The target is a Roadblock/LAMTOR2 domain-containing protein from an unclassified Alcanivorax.

Target sequence: MFENDELVGEVRAVMRQRLQRLGAGAYACLSTAEGQLAVTTLDDQDKGARYSALSSALLGLCETFCKEAIGESSGEACFSSGKGHAVLMRIELNGQLYQLCVVSSTGNNMASVLRETRDMGSSVKRHIESGSTNTMPD

Starting binder: MDKKFLKKIIKKLKQILEVLEKYGEGDEALRRVKRLLDKLKSNDGNKIDREEIIEIFIQLIQLLIILLIEDI

Computed backbone of the complex, before any changes:
């Protein structure tokens, strides 16, 4: 699906539009459930691949812990540190499971980062699924 | 402690180790992951208690968050 350069560029633009509201230094990565990079807003694709792999492992660890600790896992995880915030969430695109990772500096509160991440996921999903065939959706 | 839970964590640790070796940053992160992996492997026979596994899990989460945020 993300082997099509035109689709990748369109999805990146959707992600970047939402990311502008989080300010300079924020980034987003969309990856497969296995942690392979699909689309990143970073110019450095190697960094995008690294962060996709790390965030996939992190969300997987969180889901494993939540299932063990409370008997149920969530498709979302939120983290804050002195340098910034990270939000990870599962997103289904055309019946396939992906992961969205958004990282932002401390200039935003966690609620804003979470809201923008959810909105970014919804925008990406609408873009991809409005073309539910292989033809142009518009 | 559940052997399936421990094996799943070990699998995730190996994945993290591969990422750190491939995209290599900081000998400290690599050393921490290797140490945690060694601790878990040496106790694969369920000799490590639940509290220790939870502590290792929390340390892993904290390490990964730092790596994700470090360039911001």
């Amino acid at each position: 699906m993300f082997e099509n350069d035109e689709l990748v560029g369109e999805v990146r633009a959707v992600m970047r539009q939402r990311l502008q509201r989080l300010g300079a230094g924020a980034y987003a990565c969309l990856s497969t459930a296995e942690g392979q990079l699909a689309v990143t807003t970073l110019d450095d694709q190697d960094k995008g691949a690294r962060y996709s792999a790390l965030s996939s492992a992190l969300l997987g660890l969180c889901e494993t812990f939540c299932k063990e600790a409370i008997g149920e896992s969530s498709g979302e995880a939120c983290f804050s540190s002195g340098k910034g915030h990270a939000v990870l969430m599962r997103i289904e695109l055309n019946g396939q499971l992906y992961q969205l990772c958004v990282v932002s500096s401390t200039g935003n509160n966690m609620a804003s980062v979470l809201r923008e991440t959810r909105d970014m996921g919804s925008s990406v999903k609408r873009h991809i699924e409005s073309g539910s065939t292989n033809t142009m959706p518009d | 402690m559940d052997k399936k839970f421990l094996k799943k964590i070990i699998k995730k640790l190996k994945q993290i180790l591969e990422v750190l070796e491939k995209y290599g940053e900081g000998d400290e992160a690599l050393r921490r992951v290797k140490r945690l992996l060694d601790k878990l492997k040496s106790n694969d026979g369920n000799k490590i208690d639940r509290e220790e596994i939870i502590e290792i899990f929390i340390q892993l989460i904290q390490l990964l968050i730092i790596l994700l945020i470090e360039d911001i």

All structures and binding effects here come from computation rather than measurement.

## Candidate 1

The binder edits are p.Asp44Lys, in a loop without steady target contact, and p.Ile61Thr, in helix 3 against target Leu58 and Phe79. Grafting them onto the starting design improves its predicted grip, making this the reference, the best design so far. Thr61 keeps both partners and Lys44 finds none, so contacts leave the gain unexplained.

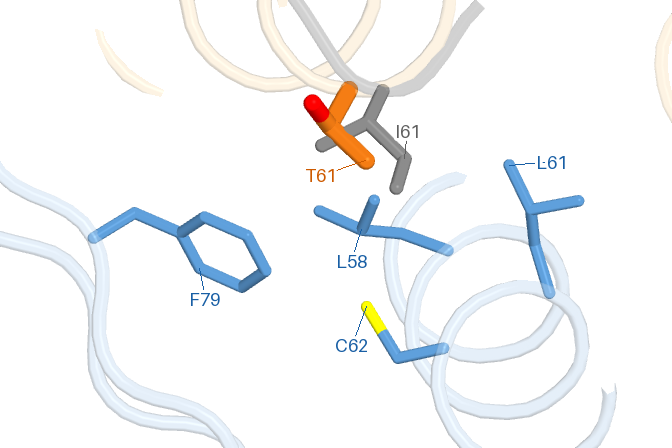
p.Ile61Thr beside target Leu58 and Phe79, with the old side chain gray, the new one orange and target residues blue. Throughout, dashed lines are the polar contacts of just the one model drawn; the text follows the consensus of the predictions, so the two can differ.

## Candidate 2

Edits p.Phe57Leu and p.Leu64Ile change helix 3 residues lying against target Leu61, Cys62 and Phe65, and against Leu58, respectively. The variant is predicted to associate less readily, so the reference stays. Ile64 keeps Leu58, but Leu57 loses Cys62, perhaps covering this nonpolar patch less well than a ring.

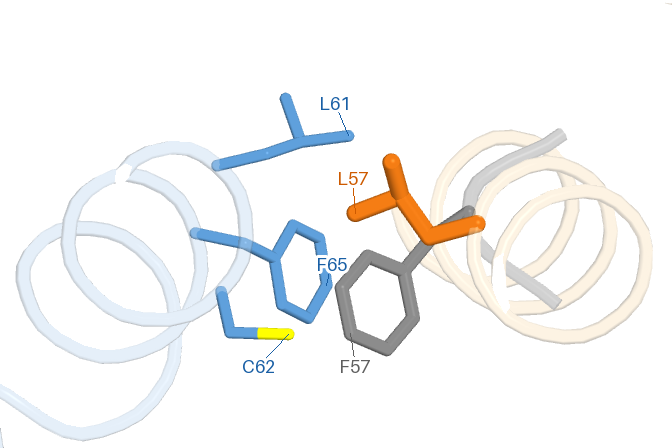
p.Phe57Leu with target Leu61, Cys62 and Phe65.

## Candidate 3

Next come p.Ile65Val, against target Leu58 and Phe79, and p.Leu67Phe, against target Leu54. Swapping them in gives a weaker predicted binder, and both are dropped. Val65 loses Leu58, while Phe67 still meets Leu54. Either the shorter reach or the added bulk could be responsible.

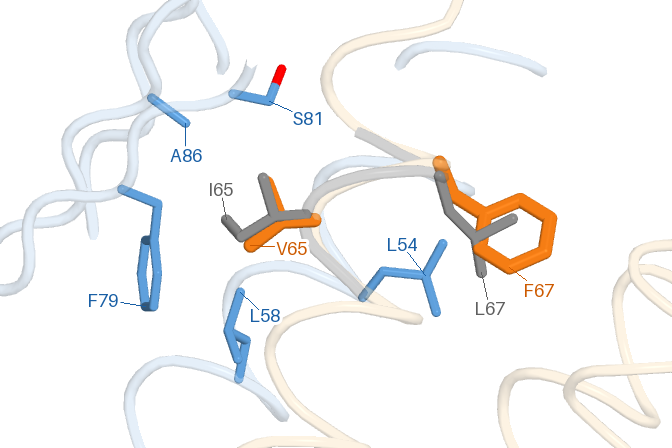
p.Ile65Val and p.Leu67Phe with target Leu54, Leu58 and Phe79.

## Candidate 4

Edit p.Glu25Lys replaces a loop residue salt-bridged to target Arg50, and p.Leu60Gln one touching target Leu61. With them comes p.Leu68Val, where leucine meets target Tyr51 and Ser55 and makes a backbone hydrogen bond to Tyr27. The predicted grip loosens greatly, and the reference stands. No reliable bound arrangement emerges; charge repulsion and lost nonpolar contact are both plausible causes.

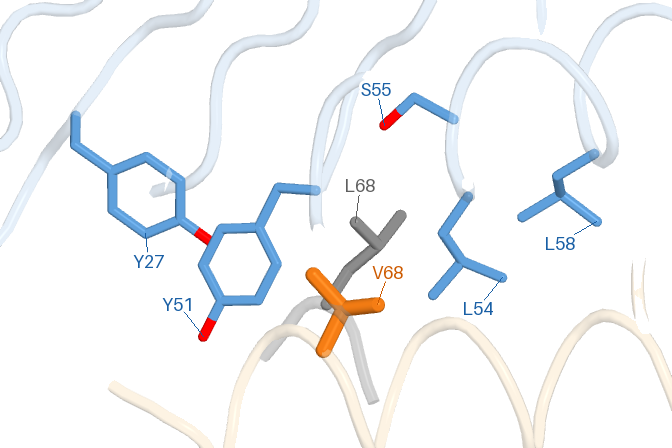
p.Leu68Val with target Tyr27, Tyr51 and Ser55.

## Candidate 5

In helix 1, p.Phe5Val alters a contact with target Thr64, Phe65 and Glu68, and p.Tyr23Phe one with target Ala49 and Arg50. Predicted association is poorer, so neither is kept. Phe23 retains its partners but Val5 reaches only Glu68; lost bulk or the missing hydroxyl may matter.

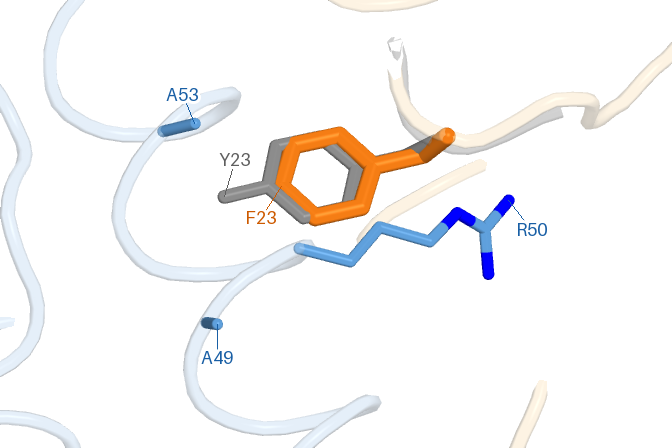
p.Tyr23Phe with target Ala49 and Arg50.

## Candidate 6

Edit p.Lys12Gln sits in helix 1 against target Gly60, and p.Ile54Val in helix 3 against target Phe65. Swapping them in yields a stronger predicted binder and a new reference. Val54 keeps Phe65, while Gln12 hydrogen-bonds to Thr64 and the Gly60 backbone. Its amide, both donor and acceptor, probably helps, though the edits are not separated.

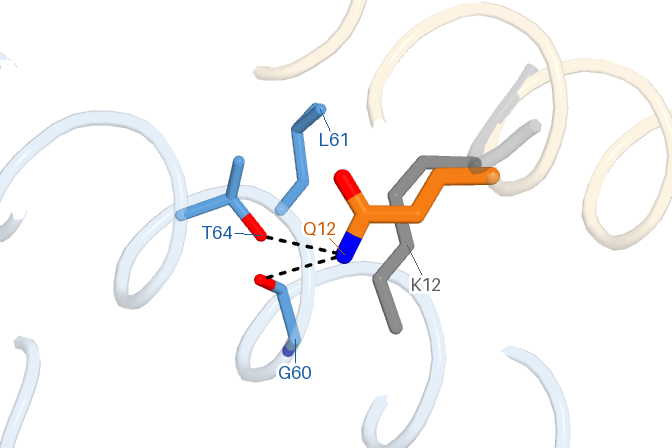
p.Lys12Gln with target Gly60, Leu61 and Thr64.

## Candidate 7

Here p.Ile16Leu changes a helix 1 contact with target Ala57, and p.Leu67Glu the contact with target Leu54. Grafting them on loosens the modelled grip sharply, and both are discarded. Leu16 keeps Ala57. Glu67 still touches Leu54 and salt-bridges target Arg50, but binder Glu25 and Glu70 lose their bridges to it. The new acid may merely displace them while putting charge against a nonpolar surface.

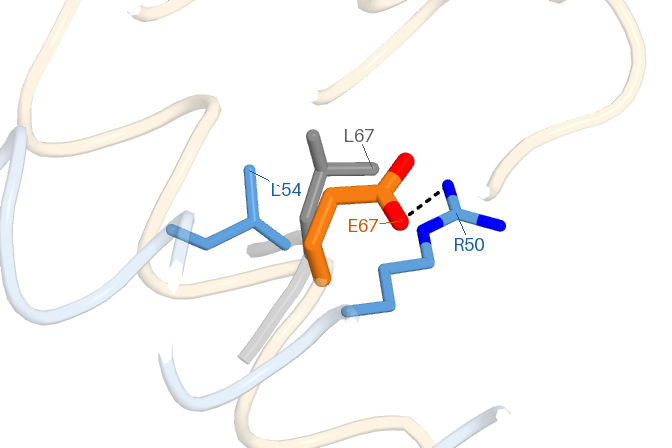
p.Leu67Glu with target Arg50 and Leu54.

## Candidate 8

Edit p.Gln12Lys replaces the hydrogen-bond partner of target Gly60 and Thr64, p.Glu25Leu that of the Arg50 salt bridge, and p.Leu64Pro a neighbor of target Leu58. The variant is expected to associate far less readily, and the reference holds. The hydrogen bonds and bridge disappear. Pro64 touches Leu58 and Phe79, but proline lacks a backbone NH and may distort helix 3.

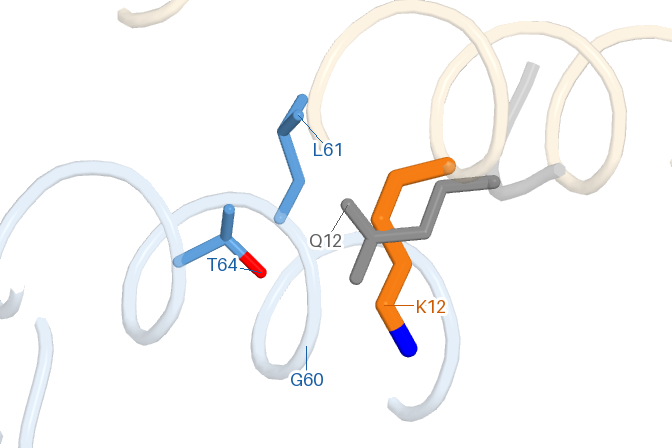
p.Gln12Lys with target Gly60, Leu61 and Thr64.

## Candidate 9

This candidate combines p.Ile16Tyr, at target Ala57, p.Leu67Phe, at Leu54, and p.Leu68Met, at Tyr27, Tyr51, Leu54 and Ser55. The result is a much weaker predicted binder and is set aside. The binder shifts: Tyr16 moves to target Ala53 and Leu54, Phe67 trades Leu54 for a backbone hydrogen bond to Tyr51, and Met68 loses Ser55. The rings may be too bulky for the original seating.

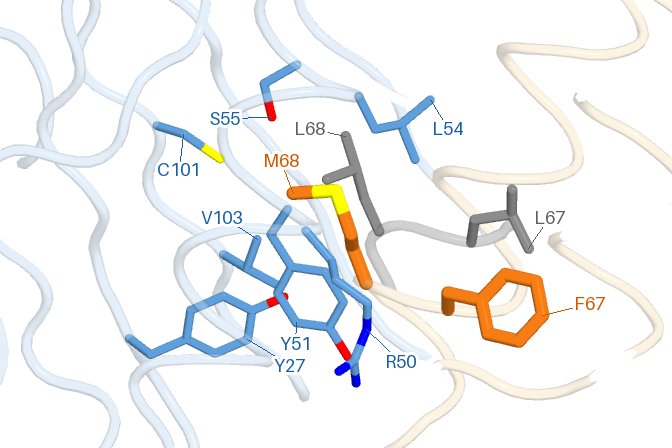
p.Leu68Met and p.Leu67Phe with target Tyr27, Tyr51, Leu54 and Ser55.

## Candidate 10

Edit p.Glu21Arg, in helix 1 without steady target contact, accompanies p.Ile65Val, against target Leu58 and Phe79. Grafting them on improves the predicted grip, and the reference now carries both. Arg21 finds no partner and Val65 keeps only Phe79, which binder Thr61 also touches. The cause is unclear, but valine's acceptability here points to Phe67 as the likelier problem in candidate 3.

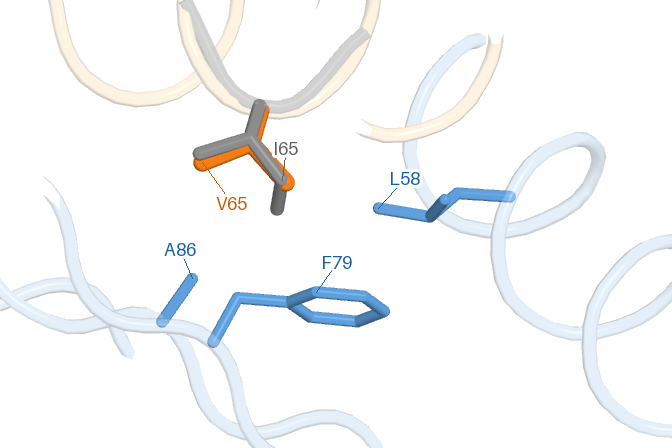
p.Ile65Val with target Leu58 and Phe79.

## Candidate 11

Edits p.Ile9Leu and p.Ile16Leu lie in helix 1, against target Thr64 and Ala57; p.Ile69Leu lies in helix 3, against target Lys83, Gly84 and His85. The variant is predicted to associate more readily and becomes the reference. Leu9 only grazes target Leu61, and Leu16 Ala57. Leu69 exchanges His85 for Val103 and adds a backbone hydrogen bond to Lys83, plausibly seating the helix end better. Leucine also favors helices more than isoleucine does.

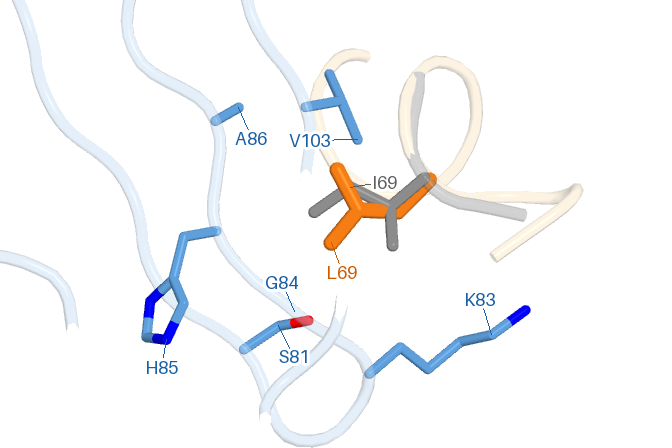
p.Ile69Leu with target Lys83, Gly84, His85 and Val103.

## Candidate 12

Edit p.Val65Ile lies against target Phe79, and p.Ile72Val, at the binder's C terminus, against target Val103 and Ser105. Swapping them in leaves an about equally good predicted binder, so the reference stays. Ile65 regains Leu58 while Val72 loses Val103; the changes may cancel, or both may be minor.

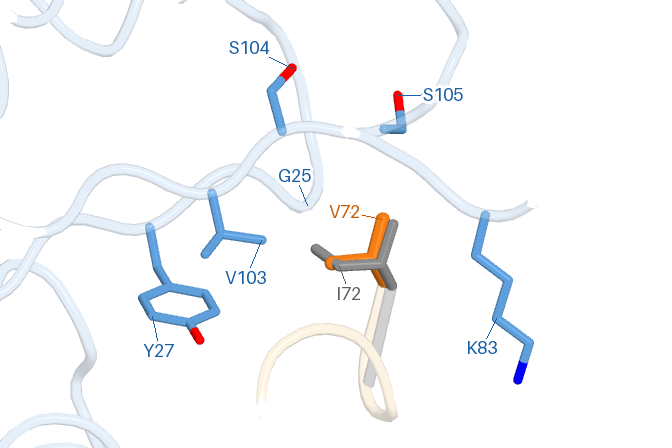
p.Ile72Val with target Val103 and Ser105.

## Candidate 13

Now p.Leu67Asp, against target Leu54, joins p.Ile72Val, against Val103 and Ser105. The predicted grip loosens greatly, and neither is kept. Val72 adds target Lys83 and Ser104. Asp67 touches Leu54 and bridges to Arg50, while binder Leu69 loses Val103 and its hydrogen bond. Since Val72 seemed tolerable before, suspicion falls again on an acid at 67.

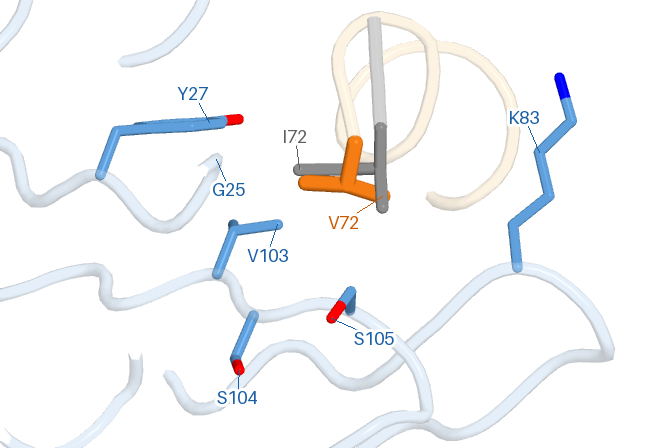
p.Ile72Val with target Lys83, Val103, Ser104 and Ser105.

## Candidate 14

In helix 1, p.Phe5Leu changes a contact with target Thr64 and Glu68, and p.Leu20Phe a faint one with target Leu54. Predicted association is about the same, and the reference is retained. Leu5 loses Thr64 while Phe20 settles against Leu54, possibly compensating.

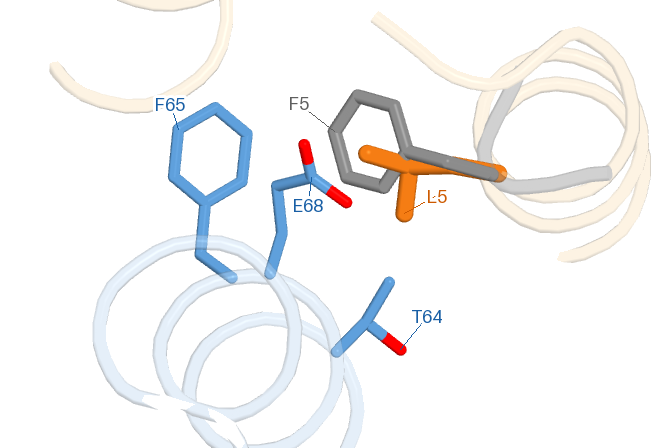
p.Phe5Leu with target Thr64, Phe65 and Glu68.

## Candidate 15

The edits are p.Tyr23His, at target Ala49 and Arg50; p.Phe57Tyr, at Leu61, Cys62 and Phe65; and p.Leu68Arg, at Tyr27, Tyr51 and Ser55. They give a far weaker predicted binder and are dropped. Its placement is too uncertain to read contacts, but a long, charged arginine probably suits the leucine's largely nonpolar site poorly.

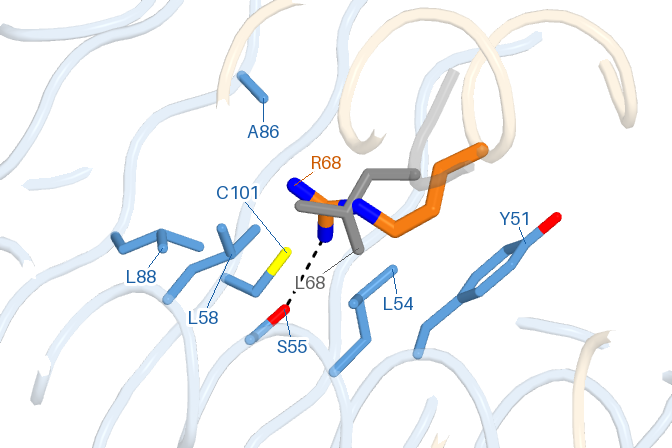
p.Leu68Arg with target Tyr51, Leu54, Ser55 and Leu58.

## Candidate 16

Edit p.Val19Tyr sits against target Ala53, p.Leu64Val against Leu54 and Leu58, and p.Leu69Ile against Lys83, Gly84 and Val103. Grafting them on loosens the modelled grip, so the reference holds. Tyr19 adds target Ala57 and a hydrogen bond to the Glu34 backbone, and Val64 keeps its partners. Ile69 trades Val103 for His85 and loses the Lys83 hydrogen bond, which may outweigh those additions.

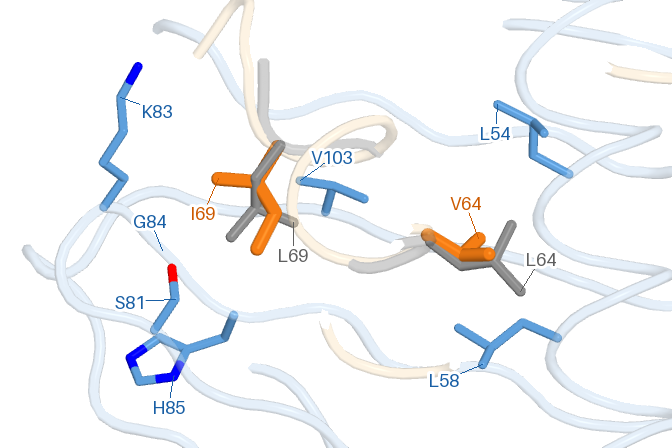
p.Leu69Ile and p.Leu64Val with target Leu54, Leu58, Lys83 and Val103.

## Candidate 17

Edit p.Asp2His replaces a loop acid near the like-charged target Glu68, and p.Glu25Asp shortens the partner of target Arg50. The variant is expected to associate about as readily, leaving the reference in place. His2 only brushes Glu68, and Asp25 preserves the salt bridge, suggesting that charge matters more than length there.

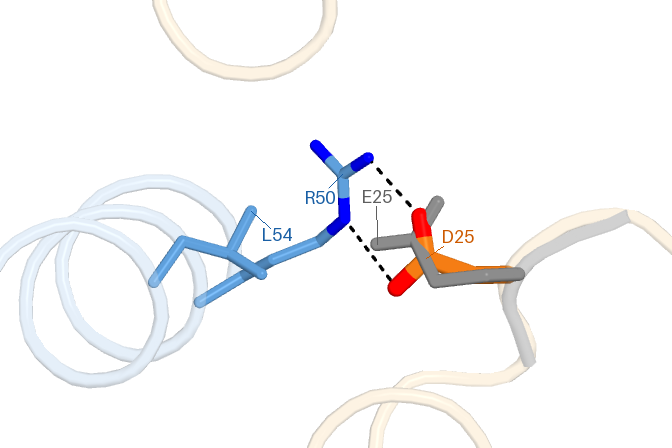
p.Glu25Asp with target Arg50 and Leu54.

## Candidate 18

Edit p.Gln12Lys sits at target Gly60, Leu61 and Thr64, p.Val19Phe at Ala53, and p.Phe57Trp at Leu61, Cys62 and Phe65. Swapping them in leaves a much weaker predicted binder, which is not kept. Lys12 loses the glutamine's hydrogen bonds, and Phe19 keeps Ala53. Trp57 hydrogen-bonds to the Leu61 backbone but loses Cys62, and may crowd binder Ile53 and Leu60 off the target.

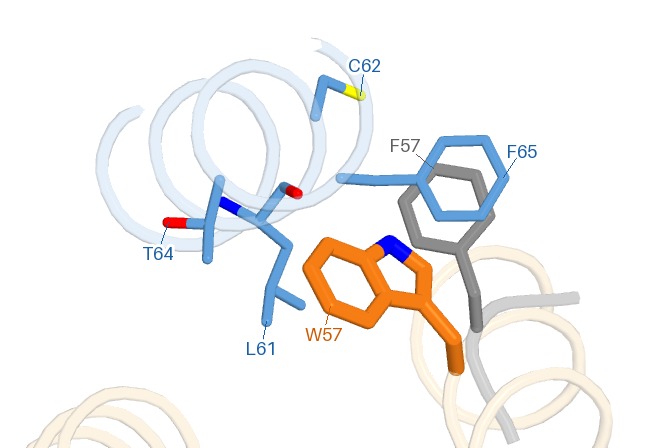
p.Phe57Trp with target Leu61, Cys62 and Phe65.

## The final design

Candidate 11 is the best overall, predicted to bind far better than the start, with a confidently modelled interface. It carries p.Ile9Leu, p.Lys12Gln, p.Ile16Leu, p.Glu21Arg, p.Asp44Lys, p.Ile54Val, p.Ile61Thr, p.Ile65Val and p.Ile69Leu.

Final binder: MDKKFLKKLIKQLKQLLEVLRKYGEGDEALRRVKRLLDKLKSNKGNKIDREEIVEIFIQLTQLLVILLLEDI

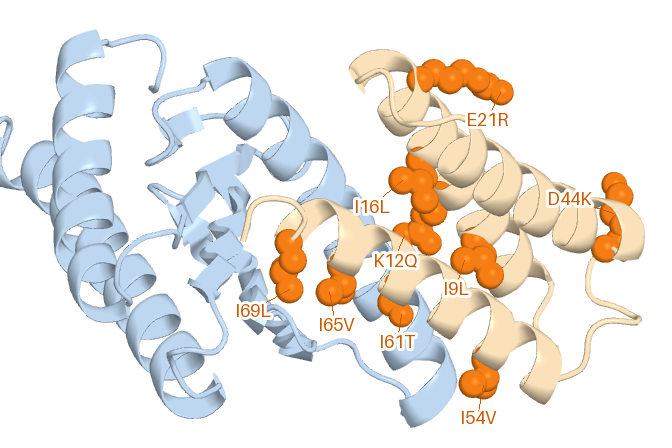
The final complex, target pale blue and binder pale orange, with side chains that differ from the start as orange spheres.

## What this target wants

Edits always came in groups, so single-position preferences are inferences. The predictions favor a largely nonpolar helix 3, with binder Phe57 over target Leu61, Cys62 and Phe65, and leucines at 64, 67 and 68 covering target Tyr51, Leu54, Ser55 and Leu58. Every candidate altering these binder positions fares worse. Binder Leu69 suits target Lys83 and Val103, while smaller branched residues such as Thr61 and Val65 suffice near target Phe79.

Around this core, the predictions favor binder Gln12 for hydrogen bonds to target Gly60 and Thr64, an acid at 25 for target Arg50, Tyr23 beside that arginine, and phenylalanine or perhaps leucine at 5. They disfavor charge at binder positions 67 and 68, rings at 16, 19 and 67, lysine at 12 and proline within helix 3. A new salt bridge or hydrogen bond seems a poor trade when it disturbs the surrounding fit.